Designing a minibinder for a bacterial DUF5615 domain-containing protein

The target is a bacterial DUF5615 domain-containing protein, with this sequence: MRILFDQGTPAPLRQHLGDHTVDTVAERGWSELSNGDLIARAEEADYDIVVTTDQNMRYQQNITGRRLAIVVLLSTAWPYVRLRTEEIHAALSKVRPGEFREVPIPR

The starting binder is: HYFNFSKLFENSGKGEKAQFKQLKEYYEMFMEIIEEGKESEEEVEEMFESVIEYAQYFVLTSKYPEHTKLLHELIDSVKNAYEEYLKRRQ

Modelled complex:
């Protein structure tokens, strides 16, 4: 699948997602986009999934009916995110178009 | 000896600055836990590895030789601090 990381998603996570094509907003020159503009650009570019750490995005943005899915990591902390790669893989495989899916990242 | 992050920020774009700020935070957490000694050896090792992996990611992806040099210095600093921690626990 084609996955886009937003600015807050720890970039090294991509090294653990080798079965997917992963791009970052920094690589695309999209670091300054609002959440709404990011979602529109990601769908226009045919990304399947956006991975974010912005827990408020699901309450600010309506993606019902879009082809895009959004996975929300419930921590920005790389040391803890790095311990949950199996759970992140599962979420990526299970998320449906137009859905937000949260991944708990406990300490 | 603490690593000075100011040079990493100097030639960085906004996205890079945010990533290096996160790296700095994790470095400082690591240095704090080895000084305090409250965490288990396993927790310290996991924090050590997380900081090293984060820094090594930027070594692999950086386009700028000056950032690569500074990141290797950071990696050496973290490794040295971890070695000192292990020696104190003998």
């Amino acid at each position: 699948m084609r996955i886009l990381f937003d600015q807050g998603t720890p970039a090294p996570l991509r090294q653990h997602l080798g079965d997917h094509t992963v791009d970052t907003v920094a690589e695309r020159g999209w670091s300054e986009l609002s959440n709404g503009d990011l979602i529109a650009r990601a769908e226009e570019a045919d990304y399947d999934i956006v991975v974010t750490t912005d827990q408020n995005m699901r309450y600010q943005q309506n993606i019902t009916g879009r082809r895009l899915a959004i996975v929300v990591l419930l921590s920005t902390a790389w040391p803890y995110v790095r311990l949950r790669t199996e759970e992140i893989h599962a979420a990526l495989s299970k998320v449906r178009p137009g859905e937000f899916r949260e991944v708990p990242i406990p300490r | 000896h603490y690593f000075n992050f100011s040079k990493l920020f100097e030639n960085s774009g906004k996205g890079e600055k945010a990533q290096f700020k996160q790296l700095k935070e994790y470095y400082e957490m690591f240095m704090e836990i080895i000084e305090e000694g409250k965490e288990s050896e396993e927790e310290v090792e996991e924090m050590f590895e997380s900081v090293i992996e984060y820094a090594q990611y930027f070594v692999l992806t950086s386009k700028y030789p000056e950032h690569t040099k500074l990141l290797h210095e950071l990696i050496d600093s973290v490794k040295n601090a971890y070695e000192e921690y292990l020696k104190r626990r003998q």

All structures and binding outcomes here are computed predictions, with no affinity measurements behind them.

Problem: What happens when the starting binder takes Glu39 to Asp in a loop and Glu53 to Ile in helix 3?

Solution: The pair is predicted to be damaging, so the starting binder remains the parent sequence. Glu39 has no steady contact, but Glu53 hydrogen bonds to the target's His16, lies against its Trp78 and forms a salt bridge with its Arg82. The variant cannot be placed reliably on the target, plausibly because isoleucine cannot make those polar bonds.

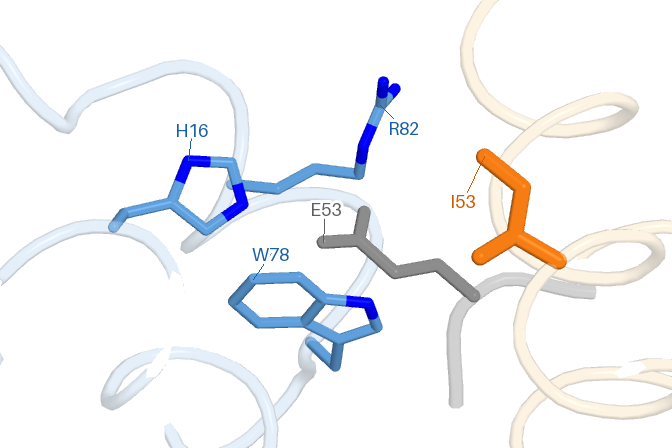
Binder Glu53 to Ile, with the old side chain gray, the new one orange and target His16, Trp78 and Arg82 blue. The close-ups each come from a single predicted structure, whose polar contacts are dashed; only those that persist from model to model count as bonds in the text.

Problem: How does the binder fare with Lys14 to Pro in helix 2, Tyr54 to Gln in helix 3 and Ser77 to His in helix 4?

Solution: This variant is predicted to be damaging, and its placement is uncertain. In the parent sequence, Lys14 pairs with target Glu32, Tyr54 rests on target Pro12 and Trp78, and Ser77 has no lasting contact. Proline may disturb the helix, and glutamine lacks the ring that covers those target residues.

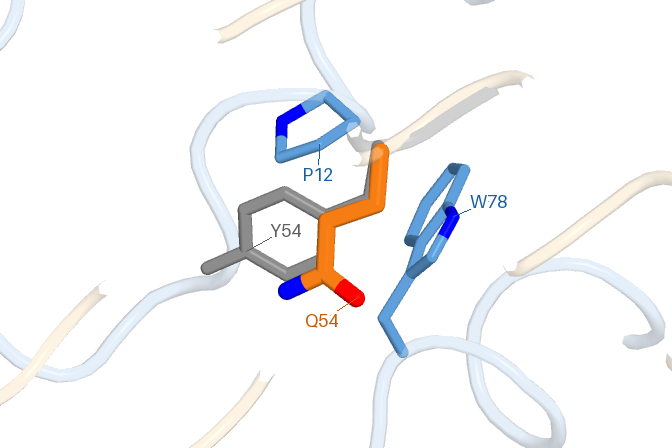
Binder Tyr54 to Gln, beside target Pro12 and Trp78.

Problem: What follows from Gly15 to Leu in binder helix 2, together with Glu53 to Gln?

Solution: The edits are predicted to be damaging, with no dependable binding geometry. The backbone of Gly15 hydrogen bonds to target Gln7, a close approach that leucine might crowd. Glutamine keeps the shape of Glu53 but lacks the charge that attracts target Arg82.

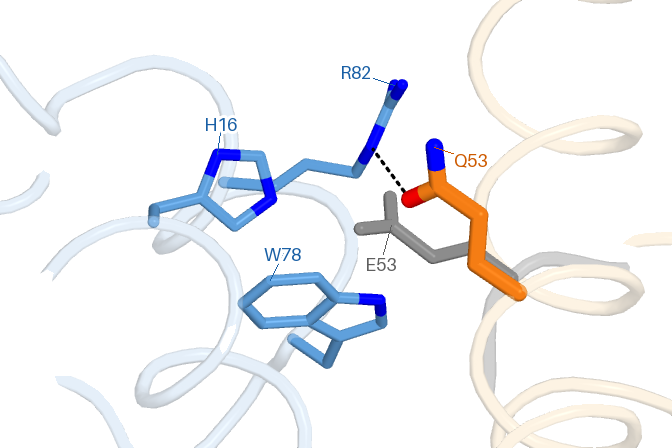
Binder Glu53 to Gln, with target His16, Trp78 and Arg82.

Problem: What if binder helix 3 carries Glu49 to His and Tyr54 to Phe?

Solution: These edits are predicted to be tolerated, but bring no gain and are not kept. Phe54 still covers target Pro12 and Trp78, suggesting that the tyrosine hydroxyl is dispensable. His49 gives up a salt bridge and only grazes target Arg82, while binder Ser50 comes into contact with that arginine.

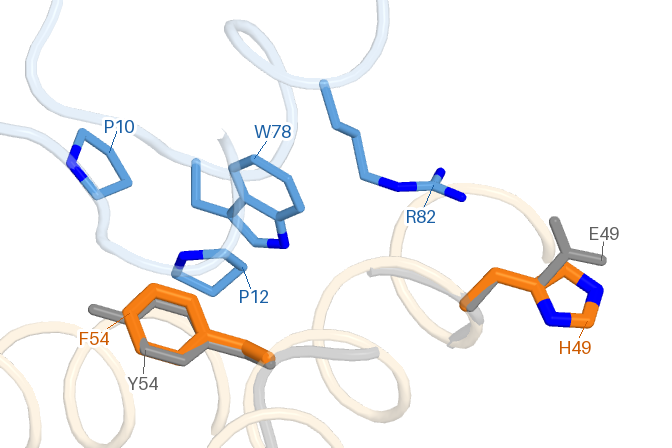
Binder Tyr54 to Phe and Glu49 to His, with target Pro10, Pro12, Trp78 and Arg82.

Problem: How does the binder respond to Glu53 to Asp alone?

Solution: The edit is predicted to be damaging, and no reliable complex emerges. Aspartate keeps the negative charge but is one carbon shorter, so reaching target His16 and Arg82 probably takes the full length of glutamate.

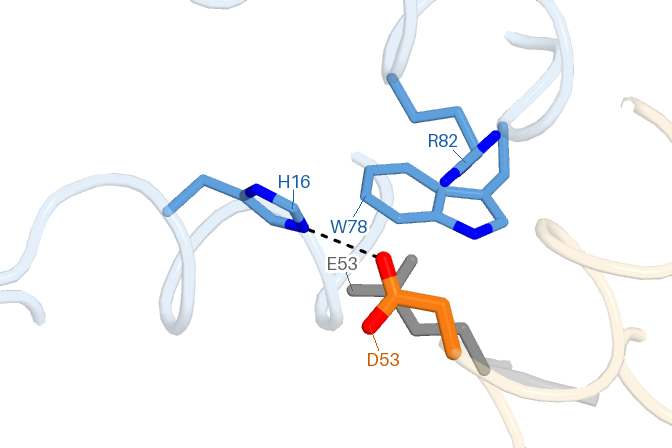
Binder Glu53 to Asp, near target His16, Trp78 and Arg82.

Problem: What does Glu53 to Lys do to the binder?

Solution: It is predicted to be severely damaging, leaving the binder without a settled position. A positive side chain replaces the negative partner of target Arg82, which likely turns attraction into repulsion.

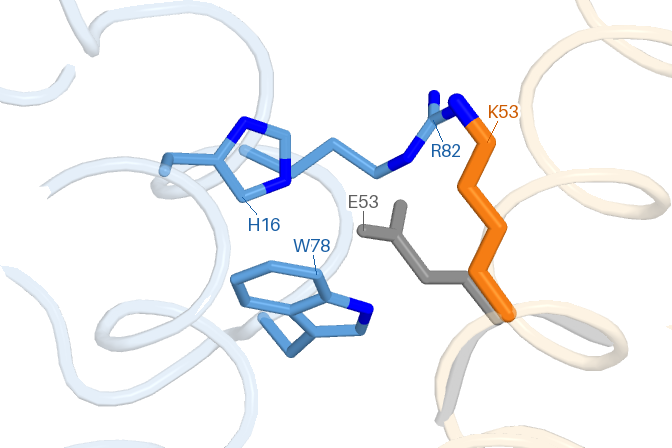
Binder Glu53 to Lys, laid onto the parent sequence's pose, with target His16, Trp78 and Arg82.

Problem: What comes of combining Lys14 to Asn with Ser50 to Tyr and Glu53 to Gln, the latter two in binder helix 3?

Solution: The combination is predicted to be damaging, and its docking is unresolved. It removes the charges that pair with target Glu32 and Arg82. Ser50 sits against target Pro79 and makes a backbone hydrogen bond to target Trp78, so tyrosine may be too bulky there, although the effects cannot be separated.

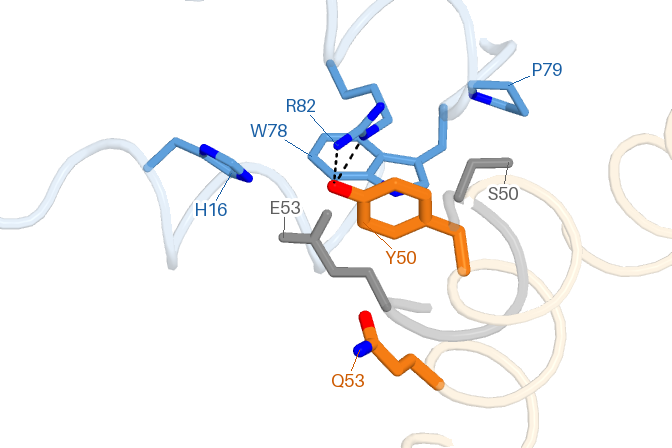
Binder Ser50 to Tyr and Glu53 to Gln, with target His16, Trp78, Pro79 and Arg82.

Problem: What is the effect of Asn80 to Lys in binder helix 4?

Solution: This edit is predicted to be tolerated, with no net change, and is not carried forward. Neither side chain steadily touches the target. Binder Ser50 gains a contact with target Arg82, without evident benefit.

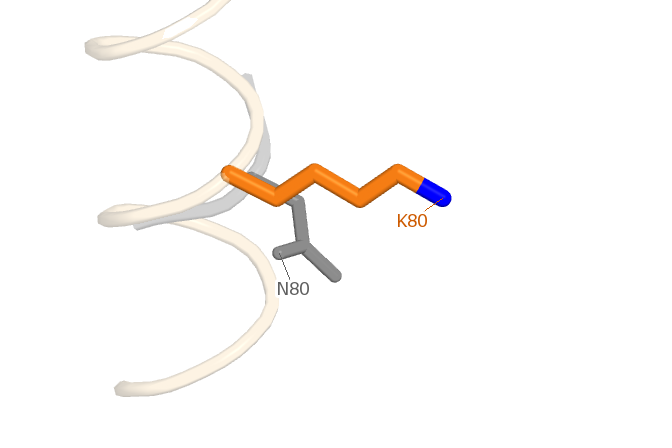
Binder Asn80 to Lys, with no target residue close enough to draw.

Problem: How do Glu46 to Gln and Tyr57 to Arg, both in binder helix 3, turn out?

Solution: Together they are predicted to be damaging, and the variant has no trustworthy placement. Glu46 forms a salt bridge with target Arg82. Tyr57 lies across target Ala11, Pro12, Arg14 and Gln15 and hydrogen bonds to that Arg14. Trading its ring for a positive charge beside a target arginine may hurt, as may neutralizing Glu46.

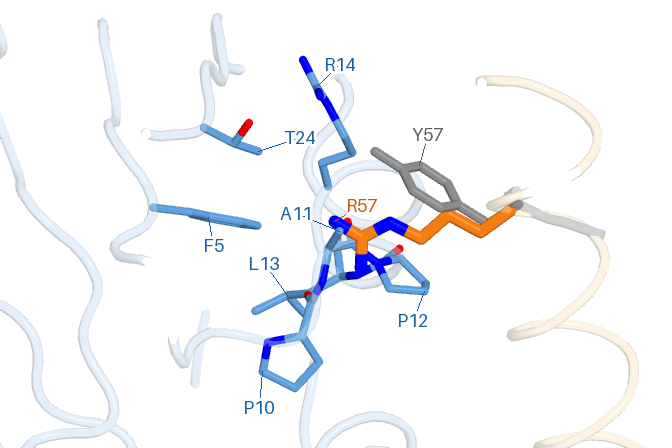
Binder Tyr57 to Arg, laid onto the parent sequence's pose, with target residues including Ala11, Pro12 and Arg14.

Problem: What results when the binder takes Lys14 to Ser, Gly15 to Val and Tyr54 to Glu?

Solution: The variant is predicted to be damaging and finds no clear binding arrangement. Serine cannot keep the salt bridge to target Glu32, and valine adds bulk near target Gln7. Glutamate is probably a poor match for the nonpolar rings of target Pro12 and Trp78.

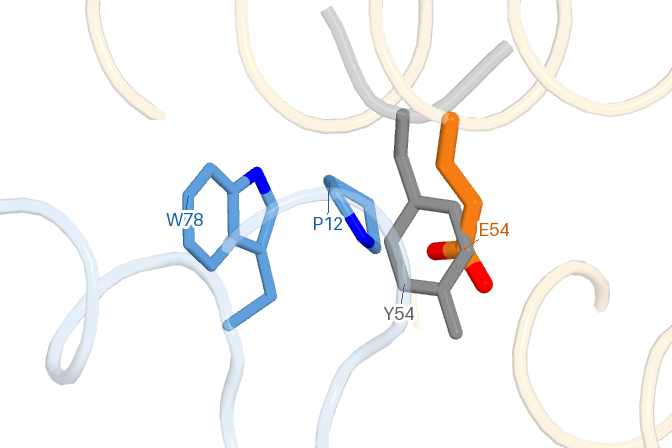
Binder Tyr54 to Glu, beside target Pro12 and Trp78.

Problem: What about Tyr26 to Gln in binder helix 2, with Ser50 to Tyr and Glu53 to Leu?

Solution: This set is predicted to be damaging, and the complex is uncertain. Tyr26 hydrogen bonds to the target backbone at Thr76 and Trp78 and leans on target Ala77, Trp78 and Pro79. Its importance cannot be judged here, since losing Glu53 or crowding position 50 could explain the result.

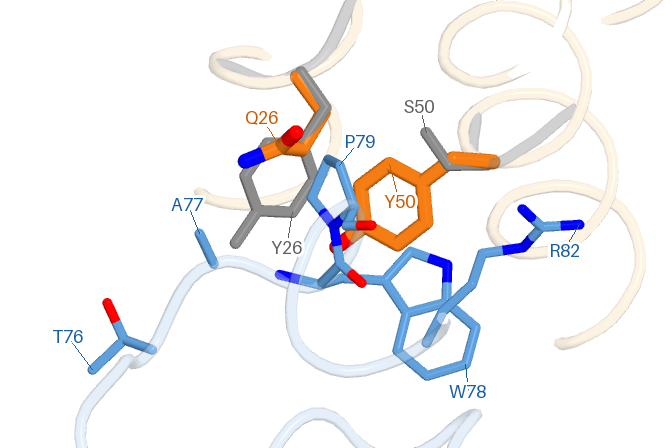
Binder Ser50 to Tyr and Tyr26 to Gln, laid onto the parent sequence's pose, with target Thr76 through Pro79 and Arg82.

Problem: How does the binder do with Gly15 to Lys and, in helix 3, Met47 to Gln?

Solution: The pair is predicted to be damaging, with no convincing fit to the target. Lysine may obstruct the backbone's approach to target Gln7, and polar glutamine may cover target Pro79 less well than Met47 does.

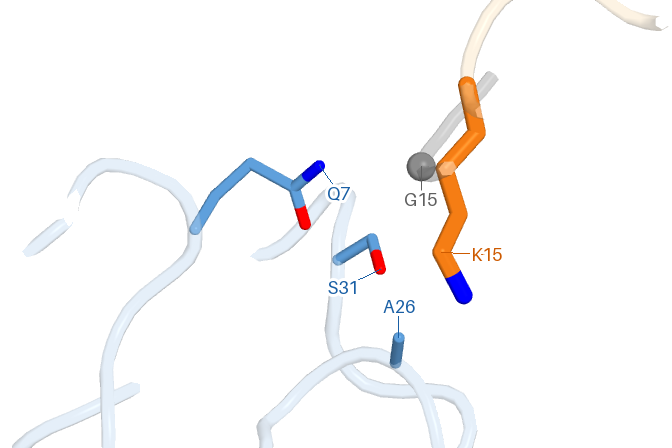
Binder Gly15 to Lys, with target Gln7, Ala26 and Ser31.

Problem: What happens with Tyr26 to Asp and Met29 to Glu, both in binder helix 2?

Solution: These edits are predicted to be highly advantageous, and the variant becomes the parent sequence. Where Met29 only brushes target Tyr80, Glu29 hydrogen bonds to it and forms a salt bridge with target Arg107. Asp26 keeps just the target Pro79 contact of the old tyrosine.

Elsewhere, binder Gln19 gains hydrogen bonds to the target backbone at Thr9 and Ala11 and rests against that alanine. The new charge pair may anchor helix 2 while the smaller residue 26 lets it settle, but neither edit is tested alone.

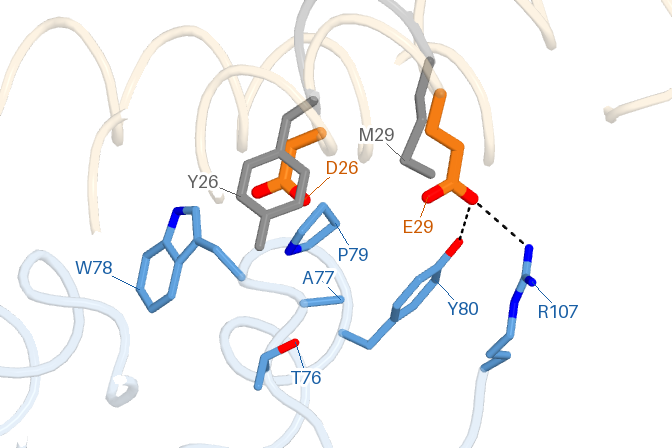
Binder Tyr26 to Asp and Met29 to Glu, with target Thr76 through Tyr80 and Arg107.

Problem: What does Ala18 to Ile do in binder helix 2?

Solution: The edit is predicted to be advantageous and joins the parent sequence. Both residues touch target Gln7, but the larger isoleucine probably buries more surface. Binder Glu53 also gains packing against target His16. The gain comes although binder Lys14 stops packing against target Glu32 and binder Glu46 loses its salt bridge to target Arg82.

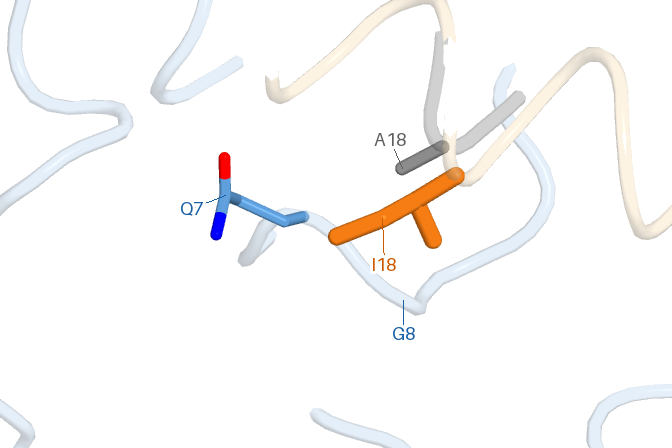
Binder Ala18 to Ile, beside target Gln7 and Gly8.

Problem: How does the binder fare with Asp26 to Glu, Glu49 to Lys and Ser50 to Ala?

Solution: This variant is predicted to be damaging and is set aside. Glu26 and Ala50 keep their predecessors' contacts, while Lys49 loses the salt bridge and brings a like charge near target Arg82. Repulsion is a plausible cause, since the variant with His49 loses that bridge without penalty. The contacts of binder Lys14 and Glu46 return, and Glu53 no longer packs against target His16.

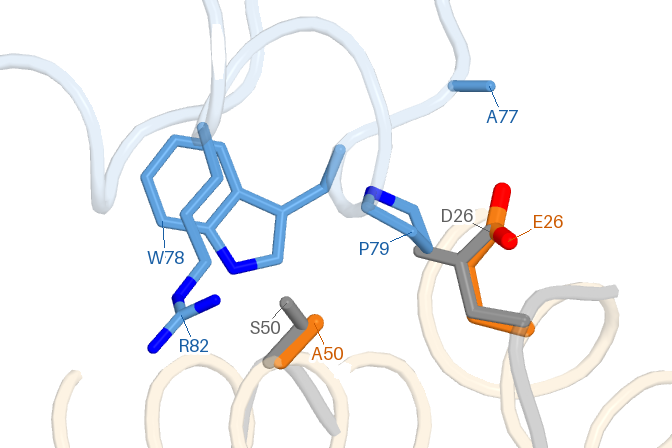
Binder Ser50 to Ala and Asp26 to Glu, with target Ala77, Trp78, Pro79 and Arg82.

Problem: What follows from the binder edits Asp26 to Ser, Glu46 to Asn and Ser50 to Gly?

Solution: Together they are predicted to be advantageous, and all enter the parent sequence. Glu46 hardly reaches the target, whereas Asn46 hydrogen bonds to target Arg82 and the backbone of target Pro79, and rests on target Leu83. Ser26 still touches that proline.

Gly50 loses the backbone hydrogen bond to target Trp78 and only skims the surface, and binder Glu53 loses its packing on target His16. The asparagine's bonds may outweigh these losses, though no variant isolates them.

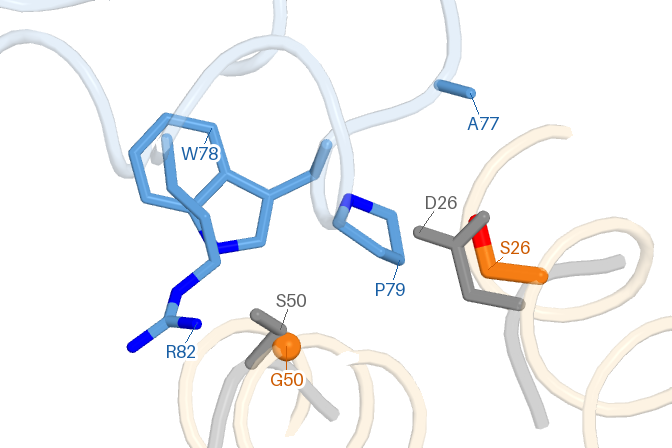
Binder Ser50 to Gly and Asp26 to Ser, with target Ala77, Trp78, Pro79 and Arg82.

Problem: What if Ser26 to Asp is joined by Phe58 to Leu and Leu60 to Lys in binder helix 3?

Solution: The edits are predicted to be tolerated, and the parent sequence stays as it is. Asp26 still meets target Pro79, Leu58 loses a faint contact with target Ala11, and Lys60 turns a glancing contact with target Gln15 into a hydrogen bond. Binder Gly50 gains a backbone bond to target Trp78, while binder Gln19 loses its bonds to the target backbone. Gains and losses may cancel.

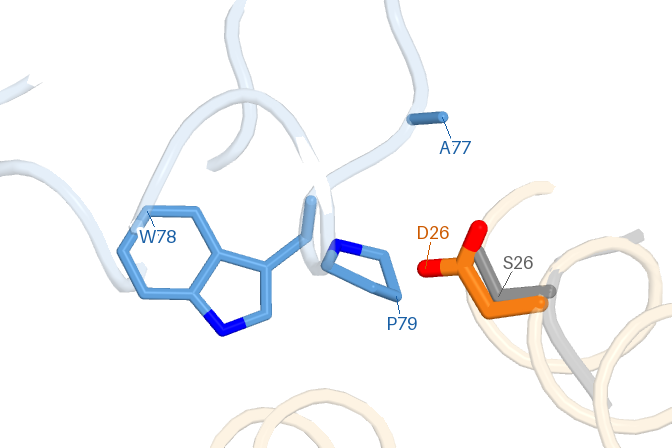
Binder Ser26 to Asp, near target Ala77, Trp78 and Pro79.

Problem: How does the binder respond to Lys24 to Arg in helix 2 and Tyr64 to Lys in a loop?

Solution: The pair is predicted to be tolerated, without improvement, and is not adopted. Neither position has a lasting target contact before or after. Binder Glu53 picks up a hydrogen bond to target Trp78, to no apparent advantage.

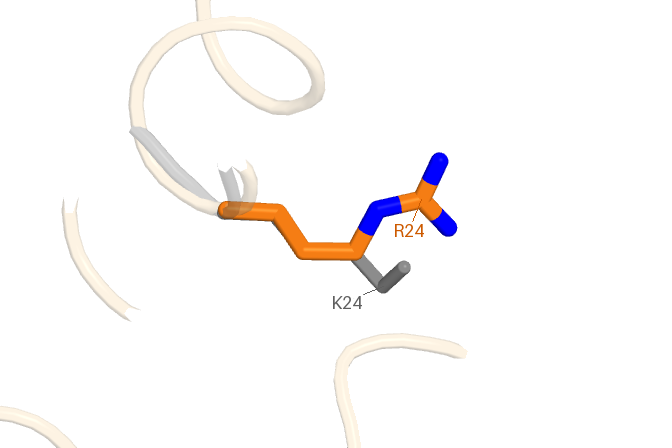
Binder Lys24 to Arg, with no target residue near enough to show.

Problem: What is the effect of the binder edit Tyr54 to Leu alone?

Solution: It is predicted to be damaging and is dropped. Leu54 still touches target Pro12 and Trp78, and binder Glu53 gains a hydrogen bond to that tryptophan. However, binder Gln19 loses its bonds to the backbone of target Thr9 and Ala11, and binder Tyr57 loses its bond to target Arg14. Given the tolerated Phe54 variant, a flat ring may seat the neighboring residues better than a branched side chain does.

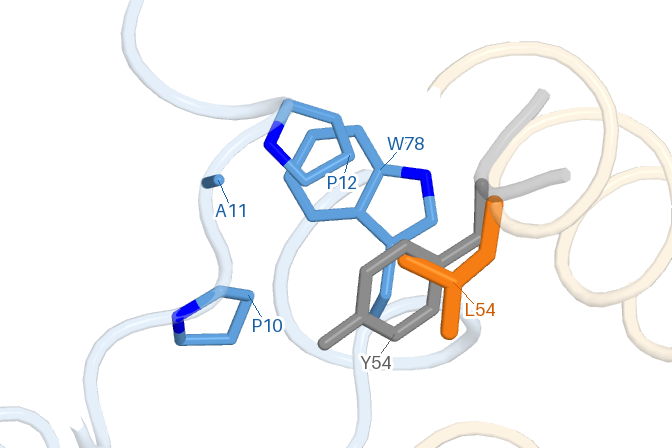
Binder Tyr54 to Leu, with target Pro10, Ala11, Pro12 and Trp78.

The best design overall carries Ala18 to Ile, Tyr26 to Ser, Met29 to Glu, Glu46 to Asn and Ser50 to Gly. It is predicted to be a large improvement on the start, with a confidently modelled interface. Its sequence is: HYFNFSKLFENSGKGEKIQFKQLKESYEEFMEIIEEGKESEEEVENMFEGVIEYAQYFVLTSKYPEHTKLLHELIDSVKNAYEEYLKRRQ

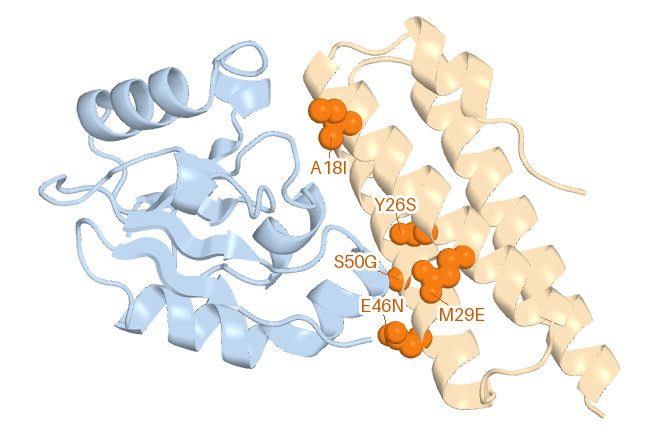
The whole final complex, with the target pale blue, the binder pale orange and side chains that differ from the start as orange spheres.

On binder helix 3, the predictions most clearly favor glutamate at 53, whose charge and length appear to suit target His16 and Arg82, and an aromatic ring at 54 over target Pro12 and Trp78. With less certainty, because the edits come in groups, they favor Tyr57 along the target helix around Arg14, Met47 against target Pro79 and Tyr80, a hydrogen-bonding asparagine at 46 and a small residue at 50.

On binder helix 2, they favor isoleucine over alanine at 18, against target Gln7, and glutamate at 29, facing target Tyr80 and Arg107, together with a short side chain at 26. The best model also has binder Gln19 and Gln22 bonding to the target backbone between Gln7 and Ala11, binder Lys14 paired with target Glu32, and the binder's loop residue Glu39 paired with target Arg107.

The predictions argue against shortening Glu53, placing positive charge near target Arg82 or removing the ring at binder position 54. More tentatively, they disfavor bulky side chains at binder positions 15 and 50, where the backbone comes close to the target.